Designing a nanobody against a Nitrospirota STAS domain-containing protein

The target is a STAS domain-containing protein from Nitrospirota.

Target sequence: MLKITTETDPGRTRITLEGKLAGPWVNELARCWQAAAAQSPNSVQVNLASVTFIDEEGKALLMEMYRSGVELVANGCMNRCVIEKIIASVEERKR

Starting nanobody, numbered sequentially along its chain: QVQLQESGGGLVQAGESLRLSCAASGGTDSIDYMGWFRQAPGKEREFVASISLFTGRTYAMDFVKGRFTISRDNSKNTLYLQMNSLKPEDTAVYYCAALLEPGSWNSAEEYAYWGQGTQVTVSS

In silico complex, binder last:
């Protein structure tokens, strides 16, 4: 199960995730991101600090979001490692 | 270089359907997003819908949700826009576009390659 909390300020949206980013919840995150990007295309942040599991589709969506300029934040070693792998993958694909 | 060619536009009556096609050729392996934009006379070019070639996820503006469906065929070289329940306000030149560099899927400035456009005219 995943809890998605959205805080929308003028020109900025913060999406906080809690639980498992997996299965149908990946689609829910994508829908939330689409709505946020329509209002604040360059000011979207996703907080992964309370995420306990991410499946392969969830990792792919996070990578897509990062490539589009979304800021990804997390605490804890596991989720920070996931973010670092996403960043490394994007940097490797440049040129 | 990516080359894009639209087809399928035309004159239809309100409530009818059209299917636009966009054939892509050239260096298509590095495309991040393909999308449809439109420009009505006297207006700015506006985002309609896009698809991520990385995830397959689609994104569309609210004004077309439920009416327009973006898709891509199994060869991944042809982009489609199925337009149902057409309204006169949908009248515009429709452009296919490709985004190769990391960037925002709904921003026209981020798209590097564009087709010539296909006219869609919806009469009442």
């Amino acid at each position: 199960m995943l809890k998605i909390t959205t805080e929308t300020d003028p020109g900025r949206t913060r999406i906080t995730l809690e639980g498992k980013l997996a299965g149908p919840w990946v689609n829910e995150l994508a829908r939330c991101w689409q709505a946020a990007a329509a209002q604040s295309p360059n000011s979207v942040q996703v907080n992964l600090a309370s995420v306990t599991f991410i499946d392969e589709e969830g990792k792919a969506l996070l990578m897509e979001m990062y490539r589009s300029g979304v800021e990804l934040v997390a605490n804890g070693c596991m989720n920070r490692c996931v973010i670092e792998k996403i960043i490394a993958s994007v940097e490797e694909r440049k040129r | 270089q990516v080359q894009l060619q639209e087809s399928g536009g035309g004159l239809v009556q309100a409530g009818e359907s059209l299917r636009l096609s966009c054939a892509a050729s050239g260096g298509t392996d590095s495309i991040d997003y393909m999308g449809w934009f439109r420009q009505a006379p006297g207006k700015e070019r506006e985002f309609v819908a896009s698809i991520s070639l990385f995830t397959g996820r689609t994104y569309a503006m609210d004004f077309v949700k439920g009416r327009f469906t973006i898709s891509r065929d199994n060869s991944k070289n042809t982009l489609y826009l199925q337009m149902n329940s057409l309204k006169p306000e949908d009248t515009a030149v429709y452009y296919c576009a490709a985004l190769l560099e990391p960037g925002s899927w709904n921003s026209a400035e981020e798209y590097a390659y564009w087709g010539q456009g296909t006219q869609v005219t919806v009469s009442s």

All structures and binding outcomes described here were computed, and none was measured.

1. With L100V/S104P, both in the nanobody's CDR3, the candidate outperformed the starting design in silico. S104 had only grazed target P41 and S68, whereas the proline packed against P41, and binder F54 gained contact with target R93. Position 100 made no lasting contact as either residue. Proline may have stiffened the loop while offering a nonpolar surface, although the swaps were not tested separately. This candidate became the template for further swaps.

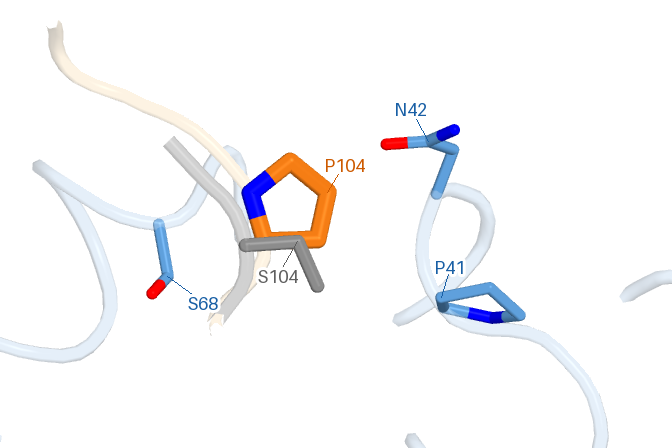
S104P is shown near target P41, N42 and S68, with the old side chain gray, the new one orange and target residues blue. Throughout, dashed lines are the polar contacts of just the one model drawn; only those that persist from model to model count as bonds in the text.

2. The predicted effect of R57M/G103W was strongly negative. In the template, R57 of CDR2 hydrogen-bonded to target N27 and lay against A30, while the backbone of binder G103 bonded to target R67 and S68. The candidate could not be placed reliably on the target. Losing arginine's polar tip or crowding the glycine site could each have been responsible.

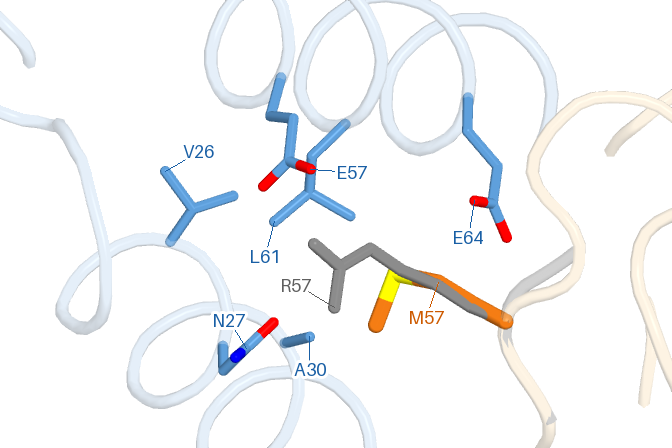
R57M is overlaid on the template's pose near target N27, A30 and L61.

3. E101D/S107E also underperformed by a wide margin in silico. Neither CDR3 position had held a steady contact with the target, yet the candidate had no dependable binding pose. The contacts do not explain this result, and the template was kept.

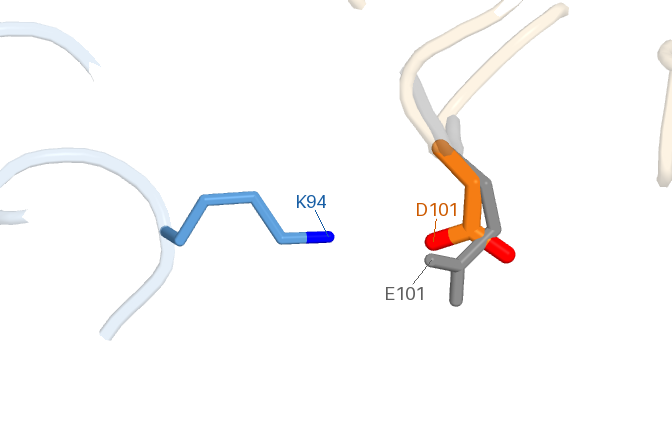
E101D is overlaid on the template's pose near target K94.

4. For W105F/E110Y, the predicted effect was positive. Phenylalanine kept the tryptophan's packing against target W33, Q34 and A37, suggesting that this helical patch did not need the larger ring. Further along CDR3, Y110 brushed target N42, where the glutamate had made no steady contact. Either swap could have supplied the gain, and both entered the template.

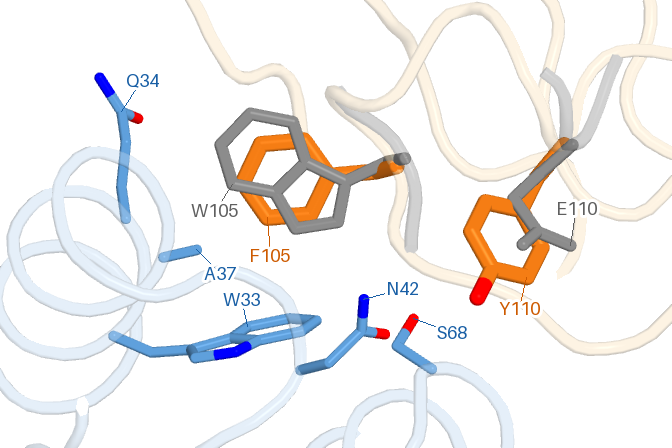
W105F and E110Y are shown with target W33, Q34, A37 and N42.

5. Y59R/G103N fell far below the new template in silico and gave no reliable pose. Y59 of CDR2 had spanned target W33, Q34 and E64, also hydrogen-bonding to E64, while binder G103 lay lightly against target R67 and S68. Arginine could in principle pair with E64, but it lacks tyrosine's aromatic ring. The accompanying loss of glycine left the cause unresolved.

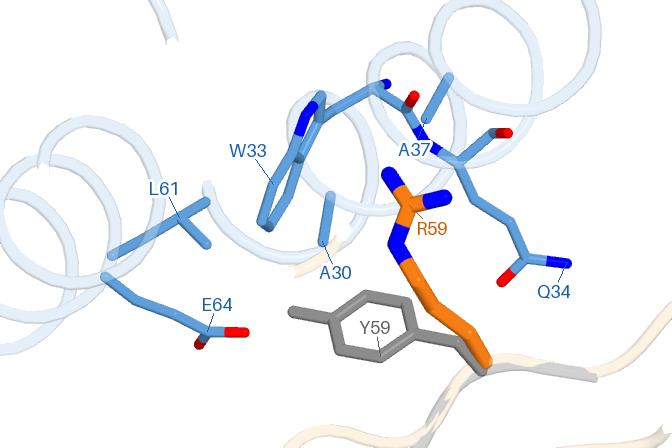
Y59R is overlaid on the template's pose near target W33, Q34 and E64.

6. Y33T, a single swap in CDR1, had a negative predicted effect. The tyrosine had packed against target E64 and hydrogen-bonded to E64 and S68, but threonine made no lasting contact. It has a hydroxyl too, but was probably too short to reach this helix. Y33 stayed in the template.

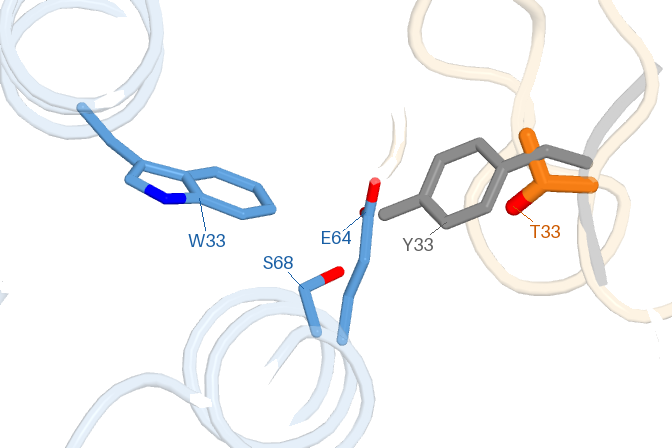
Y33T is shown with target W33, E64 and S68.

7. The predicted effect of S107A was neutral. This CDR3 serine only skimmed target P41, and alanine made no steady contact, so the hydroxyl appeared to contribute little. The swap was not carried forward.

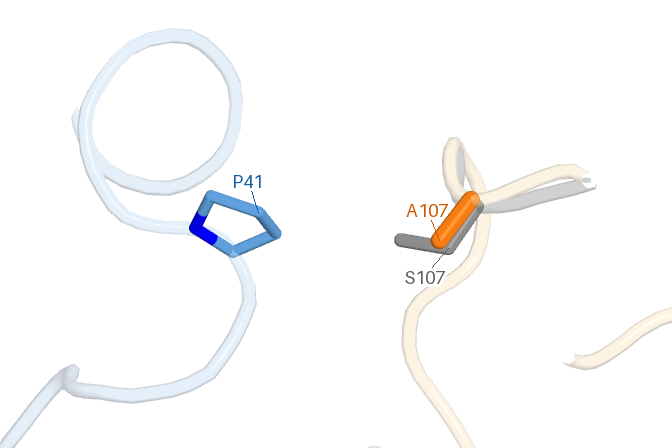
S107A is shown beside target P41.

8. T55G/V100T underperformed heavily in silico. T55 of CDR2 had rested on target A60 and E64 and hydrogen-bonded to E64, all of which glycine gave up. T100 lost the valine's faint contact with target R67. Elsewhere, binder F54 shifted from target A60 to R67, binder P102 left R67, and binder F105 left target A37. Removing the threonine at 55 may have loosened the wider interface, though the second swap could have contributed.

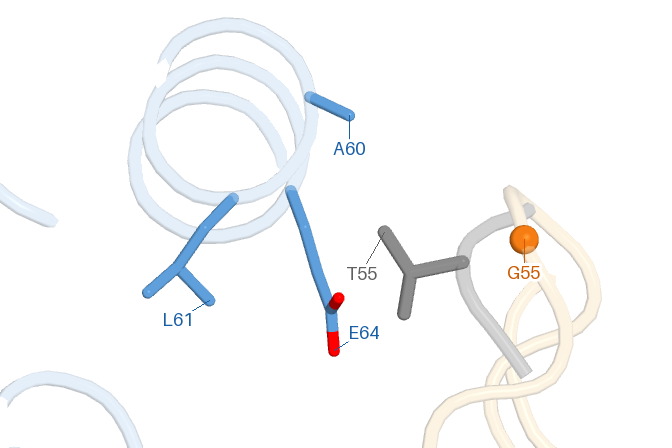
T55G is shown with target A60, L61 and E64.

9. A large negative effect was predicted for R57L/Y110K. Leucine packed against target E57, A60 and L61, abandoning the arginine's contacts with N27 and A30, and lysine lost the tyrosine's light touch on target N42. Binder S52 gained a hydrogen bond to target E64, while binder P104 came away from target P41. The new contacts apparently did not compensate for the old, although neither swap could be blamed alone.

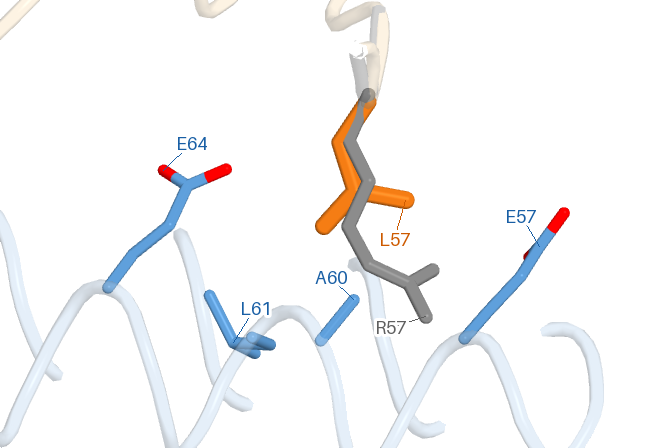
R57L is shown near target E57, A60, L61 and E64, with the template overlaid on the candidate's pose.

10. Y110F performed on a par with the template in silico. Phenylalanine grazed target N42 as tyrosine had, suggesting that the hydroxyl was dispensable. Target S68 gained a hydrogen bond from the backbone of binder F105 and lost the one from binder Y33. The template retained Y110.

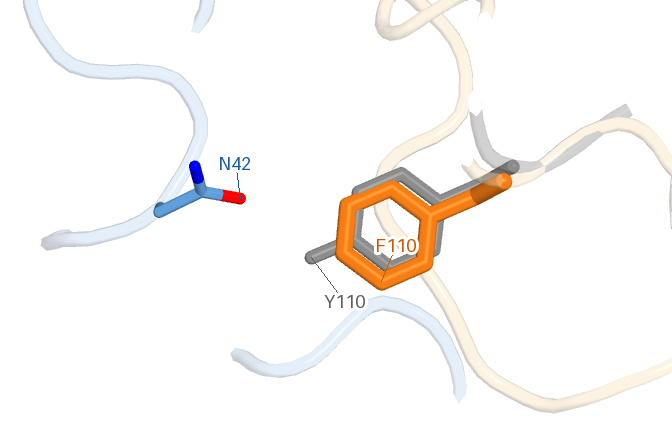
Y110F is shown beside target N42.

11. Y33F left predicted binding essentially unchanged. The ring still packed against target E64, but the hydrogen bonds to E64 and S68 disappeared. Binder S52 bonded to E64 instead, and binder F54 lost contact with target R93. Set beside Y33T, this suggested that the ring mattered more than the hydroxyl. The swap was not adopted.

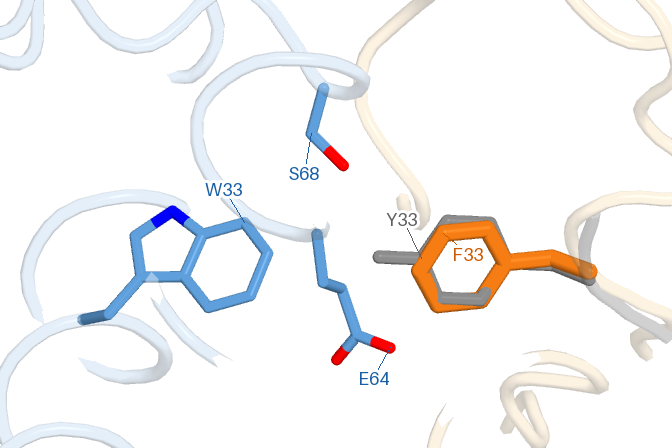
Y33F is shown with target W33, E64 and S68.

12. With G103Y/N106F in CDR3, the predicted effect was sharply negative. Tyrosine, like the glycine, made only glancing contact with target R67 and S68. Phenylalanine packed against target A37 and A38 but gave up the asparagine's hydrogen bond to the A37 backbone. Binder F105 lost its packing on target Q34 and A37, and binder F54 moved from target A60 to R67. The added bulk may have displaced the loop.

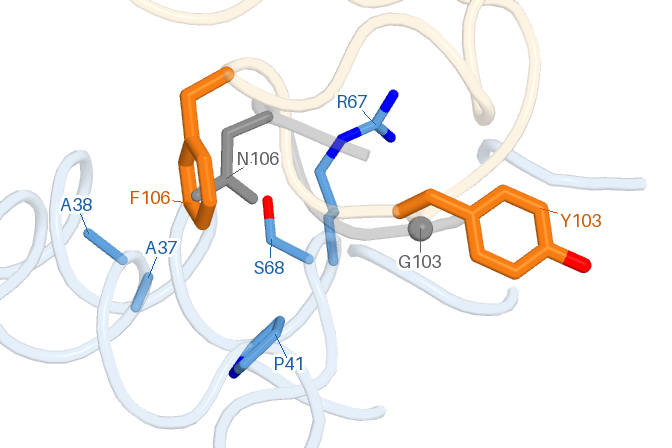
G103Y and N106F are shown with target A37, A38, R67 and S68.

13. S52R/F54W greatly underperformed the template in silico, with no trustworthy pose. In CDR2, S52 had sat against target E64, and F54 against target A60, M63 and R93. Both replacements were larger, so crowding along this helix is a plausible cause, even though arginine's charge complements E64.

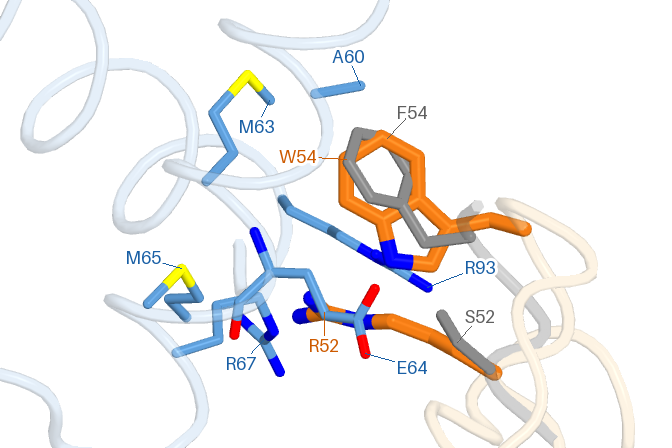
S52R and F54W are overlaid on the template's pose near target A60, M63, E64 and R93.

14. G103E alone had a strongly negative predicted effect. Glutamate brushed target N42 as well as R67 and S68, but formed no salt bridge with R67. Unlike the earlier swaps at this position, this one isolated the loss of glycine. CDR3 may need either a backbone shape that glycine adopts easily or the space left by its missing side chain.

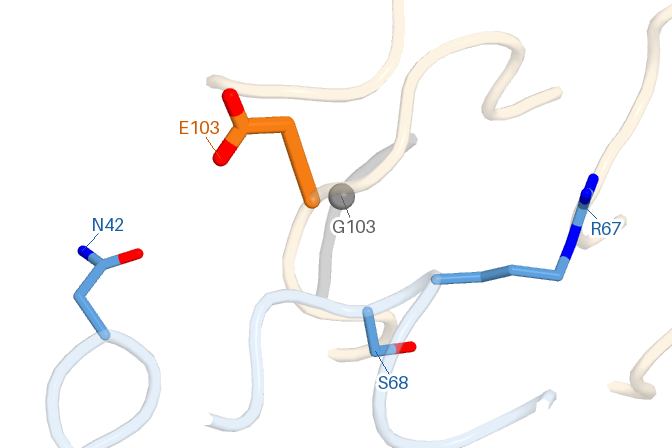
G103E is shown with target N42, R67 and S68.

15. P102I/G103N ranked far below the template in silico and could not be positioned with confidence. Binder P102 had packed against target R67, and G103 had lightly touched R67 and S68. The result fitted a need for glycine at 103, so it revealed little about isoleucine at 102.

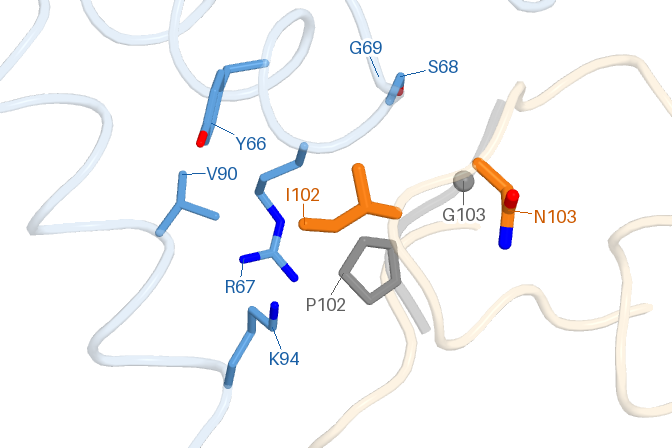
P102I and G103N are overlaid on the template's pose near target R67, S68 and G69.

16. F105P outperformed the template in silico. Proline kept the packing against target W33 but gave up Q34 and A37, and its CDR3 neighbors rearranged. P104 now packed on target A37, Y110 packed on target P41, and N106 moved its hydrogen bond from the backbone of target A37 to that of Q34. Binder F54 lost target A60, and binder P102 lost target R67. Adjacent prolines may have held the loop in a better-fitting shape, and the candidate became the template.

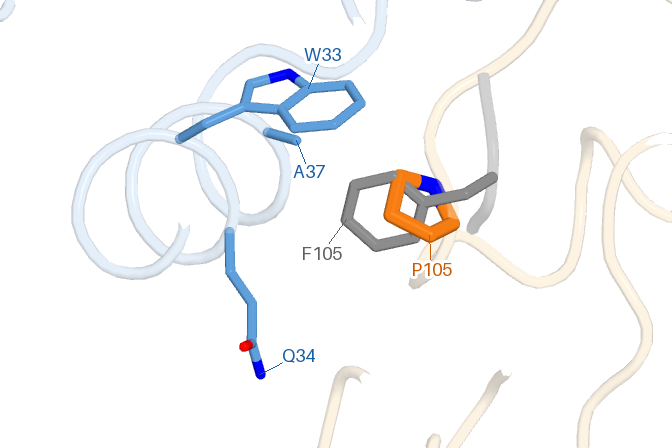
F105P is shown with target W33, Q34 and A37.

17. For N106D, the predicted effect was strongly negative, and no reliable pose emerged. The asparagine had hydrogen-bonded to the backbone of target Q34. Its amide can donate a hydrogen bond to a carbonyl, whereas the similarly sized, negatively charged aspartate cannot, which probably explains the loss. N106 was retained.

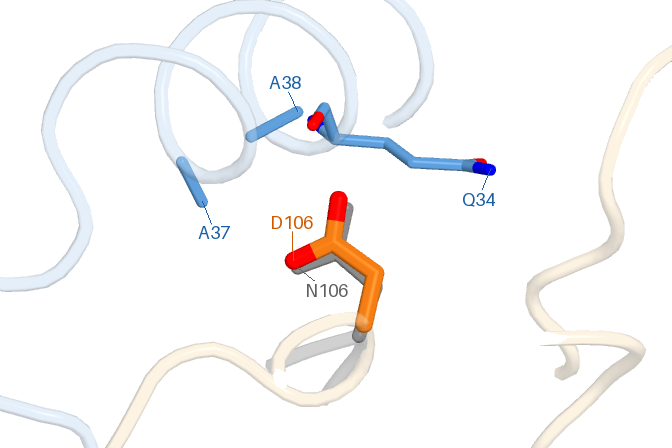
N106D is overlaid on the template's pose near target Q34, A37 and A38.

The best design was candidate 16, which differed from the start by L100V/S104P/W105P/E110Y. It far outperformed the starting nanobody in silico, although its interface was predicted with only moderate confidence.

Final sequence: QVQLQESGGGLVQAGESLRLSCAASGGTDSIDYMGWFRQAPGKEREFVASISLFTGRTYAMDFVKGRFTISRDNSKNTLYLQMNSLKPEDTAVYYCAALVEPGPPNSAEYYAYWGQGTQVTVSS

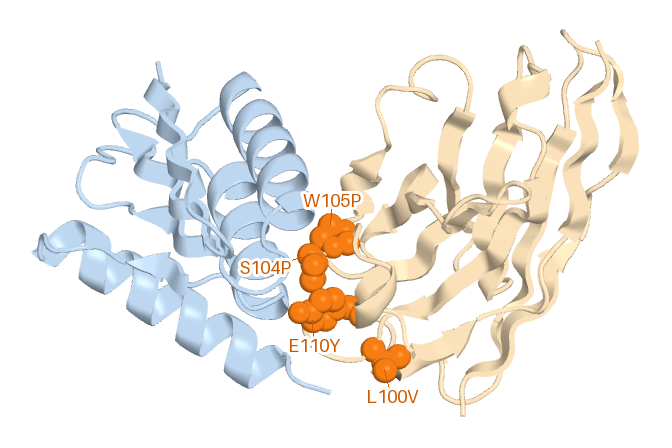
The final complex is shown with the target pale blue, the binder pale orange and the side chains that differ from the start as orange spheres.

The predictions favored a binder that met the target's helical face around E64 with aromatic rings and polar partners. Binder Y33, F54, T55 and Y59 surrounded that glutamate, and position 33 needed a ring more than a hydroxyl. Binder D32 formed a salt bridge with target R67, R57 reached target N27, and the backbone of framework residue A60 bonded to target Q34. D32 and A60 were never varied, and positions 54, 55, 57 and 59 changed only alongside other swaps, so their individual requirements remain uncertain.

In CDR3, the predictions favored glycine at 103, with its backbone bonded to target S68, followed by prolines at 104 and 105 against target W33, A37 and P41. They also favored a hydrogen-bond donor, asparagine, at 106, and accommodated an aromatic ring at 110. They argued against adding a side chain at 103, placing an acid at 106 or shortening residue 33 to threonine and, less conclusively, against enlarging residues 52 and 54 together.